Minibinder design against a Streptomyces WXG100 protein

The target is a Streptomyces protein of the WXG100 family, whose members are associated with type VII secretion. The sequence used may be a single domain of it.

Target sequence: MADTIEELIGMRRATDQAHVRVTELREELGPPATEPWSEAQTTTYETAWRAWRDLERDLQEAITQYARNEGLDRNDIEQAMRNAR

Starting 78-residue binder: SYLLERIKKVLEKAEKLLKENPELVSSKIKKTFKQFKNIFEDYEESGISDEQKIEFLLDRVEEFLEDFEKMVKKAKNQ

In silico complex, binder last:
Amino acid sequence: MADTIEELIGMRRATDQAHVRVTELREELGPPATEPWSEAQTTTYETAWRAWRDLERDLQEAITQYARNEGLDRNDIEQAMRNAR
Amino acid sequence: SYLLERIKKVLEKAEKLLKENPELVSSKIKKTFKQFKNIFEDYEESGISDEQKIEFLLDRVEEFLEDFEKMVKKAKNQ
Repeated sequence: MADTIEELIGMRRATDQAHVRVTELREELGPPATEPWSEAQTTTYETAWRAWRDLERDLQEAITQYARNEGLDRNDIEQAMRNAR
Repeated sequence: SYLLERIKKVLEKAEKLLKENPELVSSKIKKTFKQFKNIFEDYEESGISDEQKIEFLLDRVEEFLEDFEKMVKKAKNQ
């Protein structure tokens, strides 16, 4: 559970890094309408995609819990996270 | 589920677009679209509850549609 804005920023960074990996794989594999992905390529992509989705869910849950624990508006927390980048 | 209904709508839109642009539809495109339809039909029949698998299928079919829409747009700009 994140206890500070800095911990939330760390979780967002990890989530963003996972998203970058999904995007890089998508670019390497090419658009699905022009080049069908192999089963192995799809499995590799799905593994990275699931890792990103899991981190995103964990981040959103952490932001929600931090807002509840601190009595803060979620939008204010997200603003603080953006400003501290 | 809402996600399955959204997948159905995306597949219906893709199918219409493929039928309207047969000159752009390679055998690879036909195969990929058929595979997505088969997976979707399996999910509907099985009563799948794994939301990440449903979300993954939605991600894939949306990208397929966007990809083909780009092909159609490029063909019209020539």

The target's site has a helical face (Arg26, Thr42, Tyr45, Glu46, Trp49, Arg50, Arg53, Asp54) and an adjoining loop (Pro31, Pro32, Ala33, Thr34, Pro36, Trp37). The starting binder meets it mainly through helix 3, with helix 2 reaching the loop.

All structures here, and all gains, losses and ties, are computational estimates and not measurements. Each trial mutates the reference, the best binder so far, which stays in place unless a variant improves on it.

Trial 1. Combining Glu55→Arg, Phe56→Met and Phe64→Asp in helix 3 is expected to weaken binding greatly. In the reference, Glu55 lies against the target's Trp49, Phe56 against its Thr42, Tyr45, Glu46 and Trp49, and Phe64 against its Pro32 and Ala33. The variant has no reliable pose. Removing both rings and putting a charge beside a nonpolar loop segment plausibly costs too much packing.

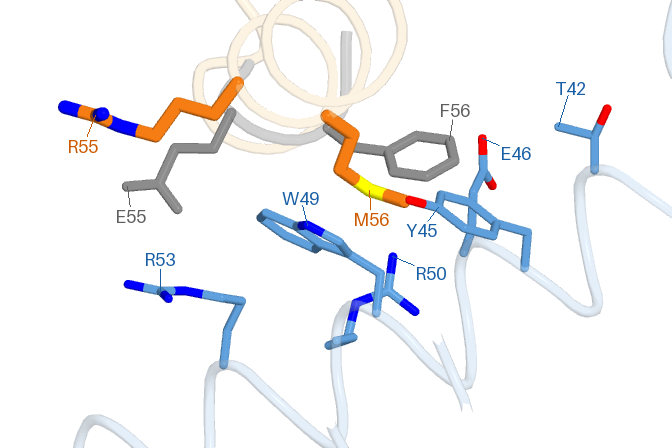
Phe56→Met and Glu55→Arg near target Tyr45, Glu46 and Trp49, with old side chains gray, new ones orange and target residues blue. Throughout, dashed lines are the polar contacts of just the one model drawn; the text counts only contacts that most of the models share.

Trial 2. Following Gln35→Lys, Ile39→Lys and Gln52→Leu, predicted binding is sharply reduced. Gln52, in helix 3, gives up hydrogen bonds to the target's Arg50 and Asp54, while the two helix 2 positions have no stable target contact to lose. The variant cannot be placed with confidence, so the cause remains open.

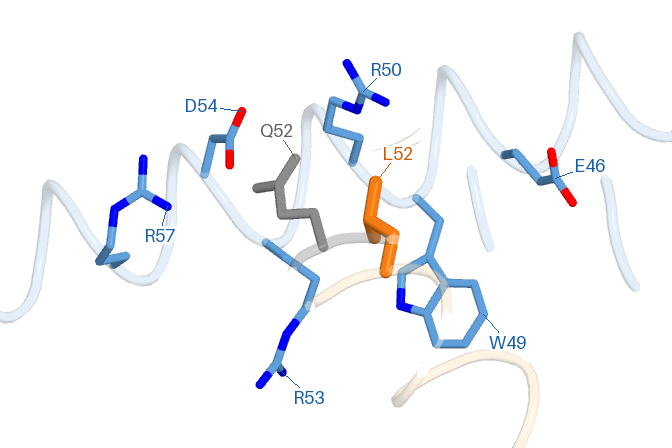
Gln52→Leu near target Trp49, Arg50, Arg53 and Asp54.

Trial 3. The Gln52→Leu, Asp59→Leu and Glu63→Met mutant is classed as affinity-enhancing by prediction and becomes the reference. Leu52 trades hydrogen bonds for packing on the target's Trp49, Arg50 and Arg53. Positions 59 and 63 lose their salt bridges to its Arg26, and 59 its hydrogen bond to Tyr45. Leu59 still covers Trp49, and Met63 adds the target's Trp37 to Arg26 and Pro32. Elsewhere, binder Glu55 gains a salt bridge to target Arg53, and binder Asp67 a hydrogen bond to target Thr34. Nonpolar side chains seem to suit these rings and arginine stems, though the credit is shared. Leu52's presence here points to the lysines as the likelier problem in trial 2.

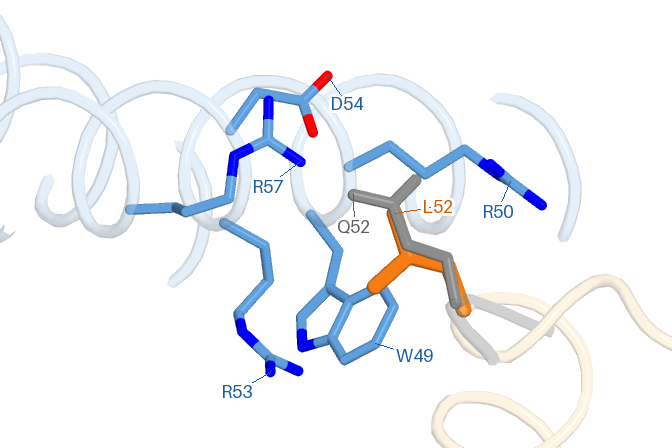
Gln52→Leu beside target Trp49, Arg50 and Arg53.

Trial 4. With Leu52→Glu, Lys53→Gln and Glu55→Tyr in place, the binder is predicted to underperform the reference badly. No dependable pose emerges. The mutations remove Lys53's like-charge approach to the target's Arg50, but also Leu52's nonpolar packing and Glu55's salt bridge to its Arg53, which may together matter more.

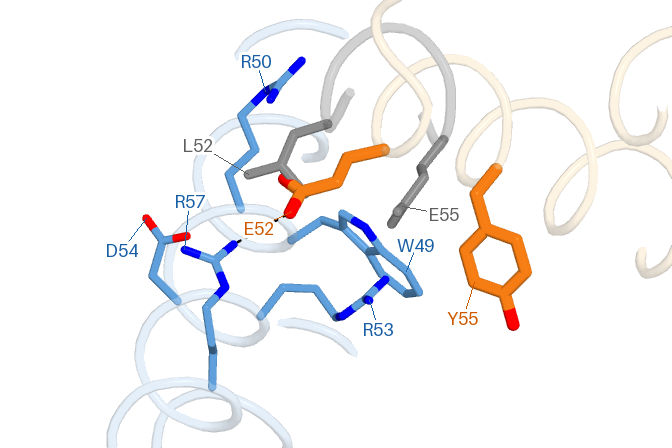
Leu52→Glu and Glu55→Tyr near target Trp49, Arg50 and Arg53.

Trial 5. The Val25→Leu, Ile29→Ala variant is a stronger predicted binder than the reference and replaces it. Leu25, in a binder loop, now grazes the target's Ala33. In helix 2, Ile29's packing on Ala33 gives way to light contact with Ala33 and Pro36. Such faint contacts do not explain the gain.

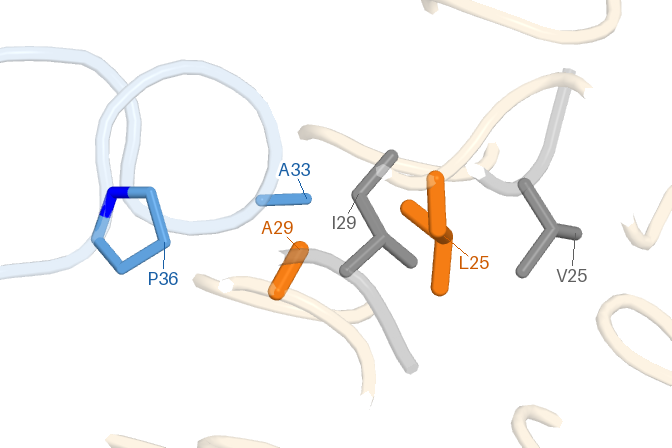
Ile29→Ala and Val25→Leu beside target Ala33 and Pro36.

Trial 6. Upon Phe56→Met and Arg60→Pro, the complex is expected to form far less readily. Met56 keeps the target's Glu46 and Trp49, but loses packing on Thr42 and Tyr45 while making a backbone hydrogen bond with the latter. Position 60 shifts from the target's Thr42 to Trp37 and Tyr45, and binder Asp50 loses its salt bridge to target Arg50. Either the lost ring or a proline distorting helix 3 could be responsible.

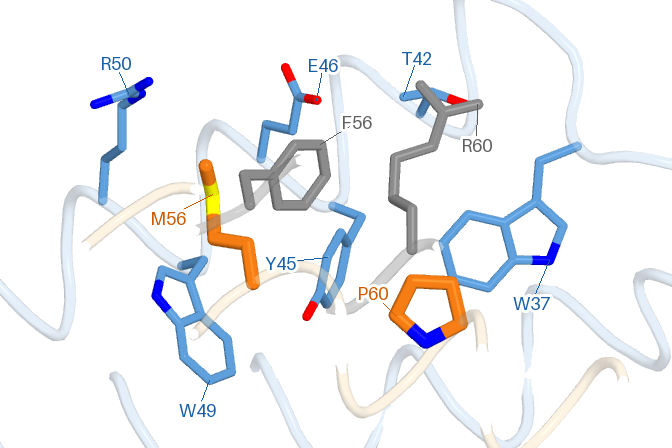
Phe56→Met and Arg60→Pro near target Trp37, Thr42, Tyr45 and Trp49.

Trial 7. Introducing Leu25→Asp, Phe56→Asn and Phe68→Trp is expected to weaken binding severely. The model finds no convincing pose. Leu25 and helix 3's Phe68 only brush the target's Ala33 in the reference, so the main suspect is the small, polar Asn56, a poor substitute for a ring against the target's Tyr45 and Trp49.

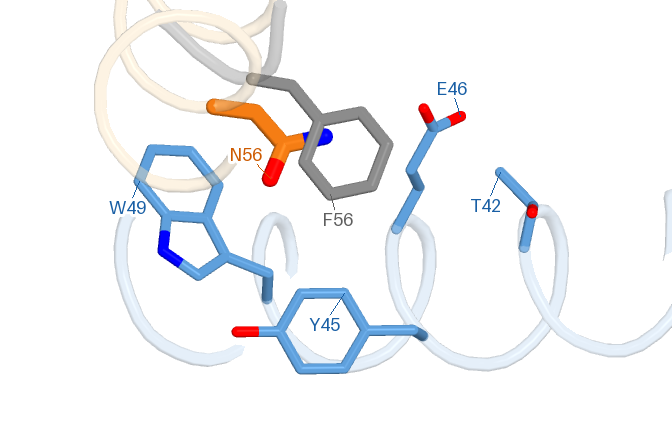
Phe56→Asn near target Thr42, Tyr45, Glu46 and Trp49.

Trial 8. Following Leu52→Phe and Asp67→Ile, computed binding is greatly reduced. Phe52 keeps the target's Arg50 and Arg53 but leaves Trp49. Ile67 still packs on the target's Pro31 and Ala33, but cannot reproduce aspartate's hydrogen bonds to the Ala33 and Thr34 backbone and to Thr34 itself. The binder's Asp50 salt bridge and its Arg60 and Met71 packing also go. Losing the polar hold on the loop is a plausible cause.

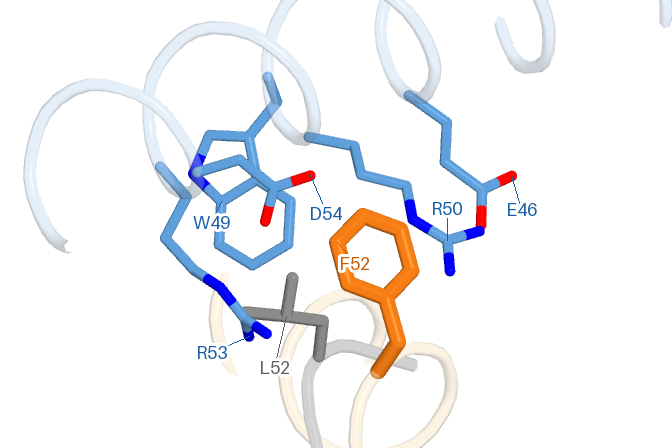
Leu52→Phe beside target Trp49, Arg50 and Arg53.

Trial 9. The Ala29→Val, Phe56→Met and Phe68→His mutant is classed as strongly affinity-reducing by prediction. Its pose is unresolved. Positions 29 and 68 have only marginal target contacts in the reference, so suspicion again falls on replacing Phe56, although effects on the binder's fold cannot be excluded.

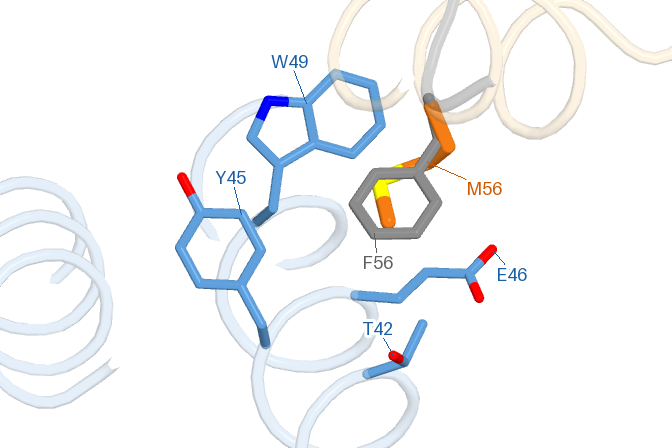
Phe56→Met, laid onto the reference pose, near target Thr42, Tyr45, Glu46 and Trp49.

Trial 10. With Ala29→Met, Leu59→Val and Arg60→Thr in place, the binder roughly matches the reference in predicted binding and is not carried forward. Met29 packs on the target's Ala33, and binder Met63 picks up target Tyr45. Val59 loses Tyr45 and scarcely reaches Trp49, while Thr60 leaves the target's Thr42. Gains and losses may cancel, and Arg60 appears dispensable.

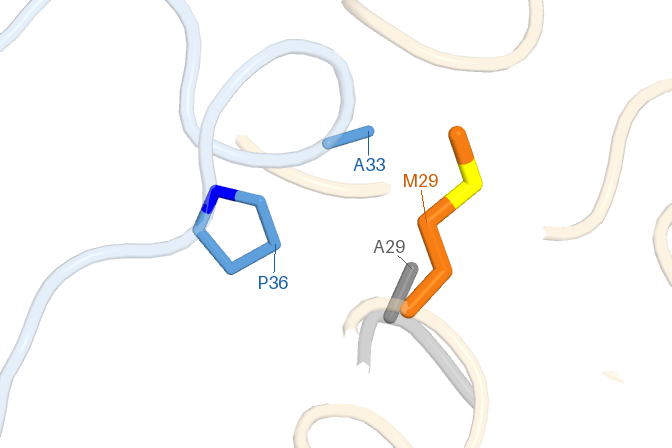
Ala29→Met beside target Ala33 and Pro36.

Trial 11. The Phe56→Tyr, Phe64→Ser and Asp67→Val variant is a much weaker predicted binder than the reference. It has no trustworthy pose. Serine lacks the ring that covers the target's Pro32 and Ala33, and valine lacks aspartate's hydrogen-bonding group. With the loop contacts so changed, tyrosine at 56 cannot be judged separately.

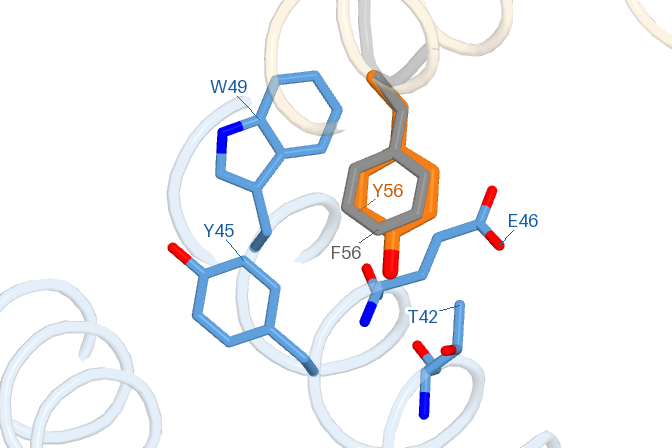
Phe56→Tyr, laid onto the reference pose, near target Thr42, Tyr45, Glu46 and Trp49.

Trial 12. Upon Leu52→Val, Phe64→Asn and Phe68→His, the modelled complex forms much less readily. No pose is well defined. Valine has less reach toward the target's Trp49 and Arg50, and polar residues replace both rings facing its Ala33, so packing probably suffers at both ends of the site.

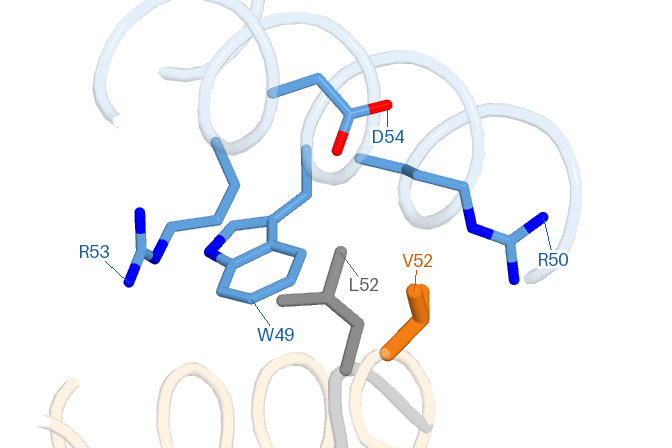
Leu52→Val near target Trp49, Arg50 and Arg53.

Trial 13. Making Leu52→Gly, Phe64→Pro and Phe68→Leu is expected to weaken binding drastically. Placement is again uncertain. Glycine and proline remove the side chains that cover the target's Trp49 and Pro32, respectively, and both tend to destabilize helices, so helix 3 itself may be compromised.

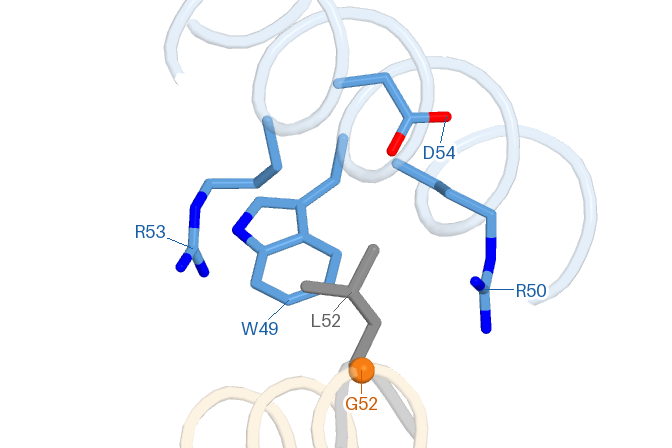
Leu52→Gly, laid onto the reference pose, near target Trp49, Arg50 and Arg53.

Trial 14. Following Ile48→Asn, Arg60→Leu and Met71→Ile, predicted binding is enhanced, and this variant becomes the reference. Position 48, in a binder loop, has no lasting target contact before or after. Position 60 moves from the target's Thr42 to Trp37, a natural partner for leucine. Ile71, late in helix 3, adds the target's Thr34 to Ala33, and binder Lys53 regains a salt bridge to target Glu46. Fuller nonpolar cover of the loop may explain the gain, but no mutation is isolated.

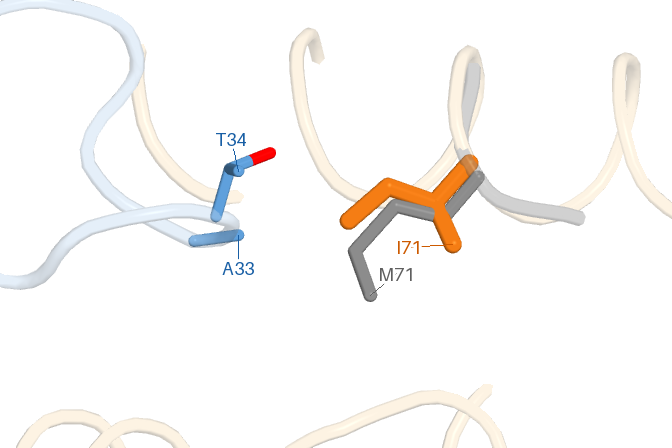
Met71→Ile beside target Ala33 and Thr34.

Trial 15. The Lys53→Trp, Glu55→Asn and Phe64→Met mutant is classed as strongly affinity-reducing by prediction. Trp53 packs on the target's Glu46 without the salt bridge, and Asn55 loses the bridge to its Arg53 and most contact with Trp49. Met64 only skims the target's Pro32. Binder Asp67 detaches from target Ala33, and binder Phe56 from target Thr42. New loop contacts from the binder's Lys28 and Lys31 apparently cannot compensate.

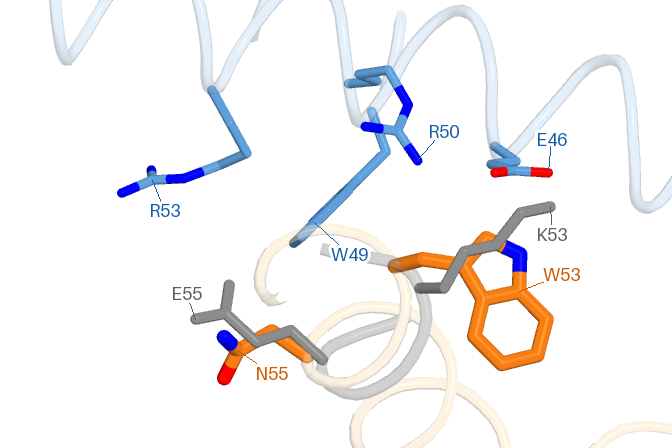
Lys53→Trp and Glu55→Asn beside target Glu46, Trp49, Arg50 and Arg53.

Trial 16. With Leu52→Phe, Glu55→Gln and Leu59→Val in place, the binder is predicted to perform about as well as the reference, which is retained. Phe52 exchanges the target's Trp49 for Arg53 while keeping Arg50. Gln55 and Val59 stay on Trp49, losing the Arg53 salt bridge and Tyr45 packing, respectively. That bridge therefore looks optional, and tolerance of Phe52 suggests that Asp67→Ile drove the loss in trial 8.

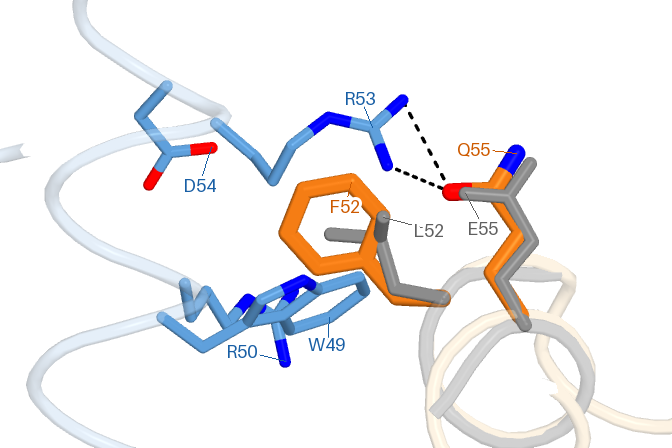
Leu52→Phe and Glu55→Gln beside target Trp49, Arg50 and Arg53.

Trial 17. The Phe64→Met, Asp67→Phe variant is a far weaker predicted binder than the reference. Met64 leaves the target's Pro32 and hardly meets Ala33. Phe67 packs on the target's Pro31, Ala33 and Thr34 but forfeits the hydrogen bonds. Binder Thr32 and Phe68 now cover Ala33 in place of Ile71, and binder Lys28 forms a salt bridge with target Glu35. These additions seem unable to replace the original ring and carboxylate.

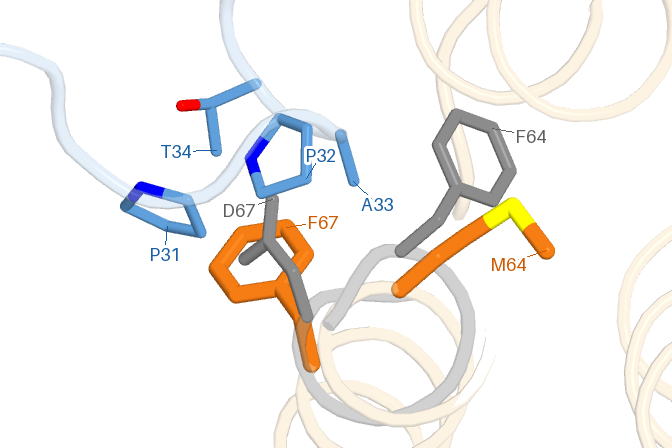
Asp67→Phe and Phe64→Met beside target Pro31, Pro32, Ala33 and Thr34.

The best design is that of trial 14, which also carries the mutations of trials 3 and 5. It is predicted to bind far better than the start, with a confidently modelled interface.

Final sequence: SYLLERIKKVLEKAEKLLKENPELLSSKAKKTFKQFKNIFEDYEESGNSDELKIEFLLLLVEMFLEDFEKIVKKAKNQ

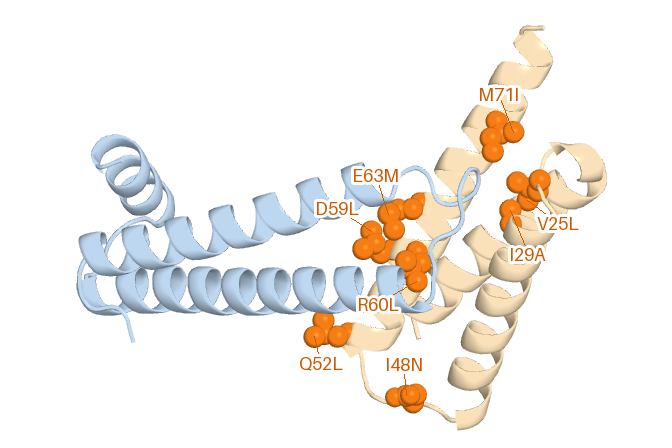
The final complex, with the target pale blue, the binder pale orange and side chains that differ from the start as orange spheres.

The predictions favor a largely nonpolar face on an intact helix 3. Binder Phe56 sits against the target's Tyr45 and Trp49, Phe64 covers its Pro32 and Ala33, and Asp67 hydrogen-bonds to its Ala33 and Thr34. Every variant replacing any of these three fares much worse, although none changes one alone.

Around them, the favored binder residues are Leu52 and Leu59 on the target's Trp49, Leu60 and Met63 on its Trp37, and Ile71 on its Ala33 and Thr34, with Leu25 and Ala29 at the edge. Phe52, Gln55 and Val59 appear tolerated. Binder Asp50 and Lys53 pair with target Arg50 and Glu46 and seem worth keeping, whereas salt bridges to its Arg26 and Arg53 look expendable. The predictions argue against proline or glycine in helix 3, small or polar replacements for Phe56 and Phe64, and nonpolar replacements for Asp67.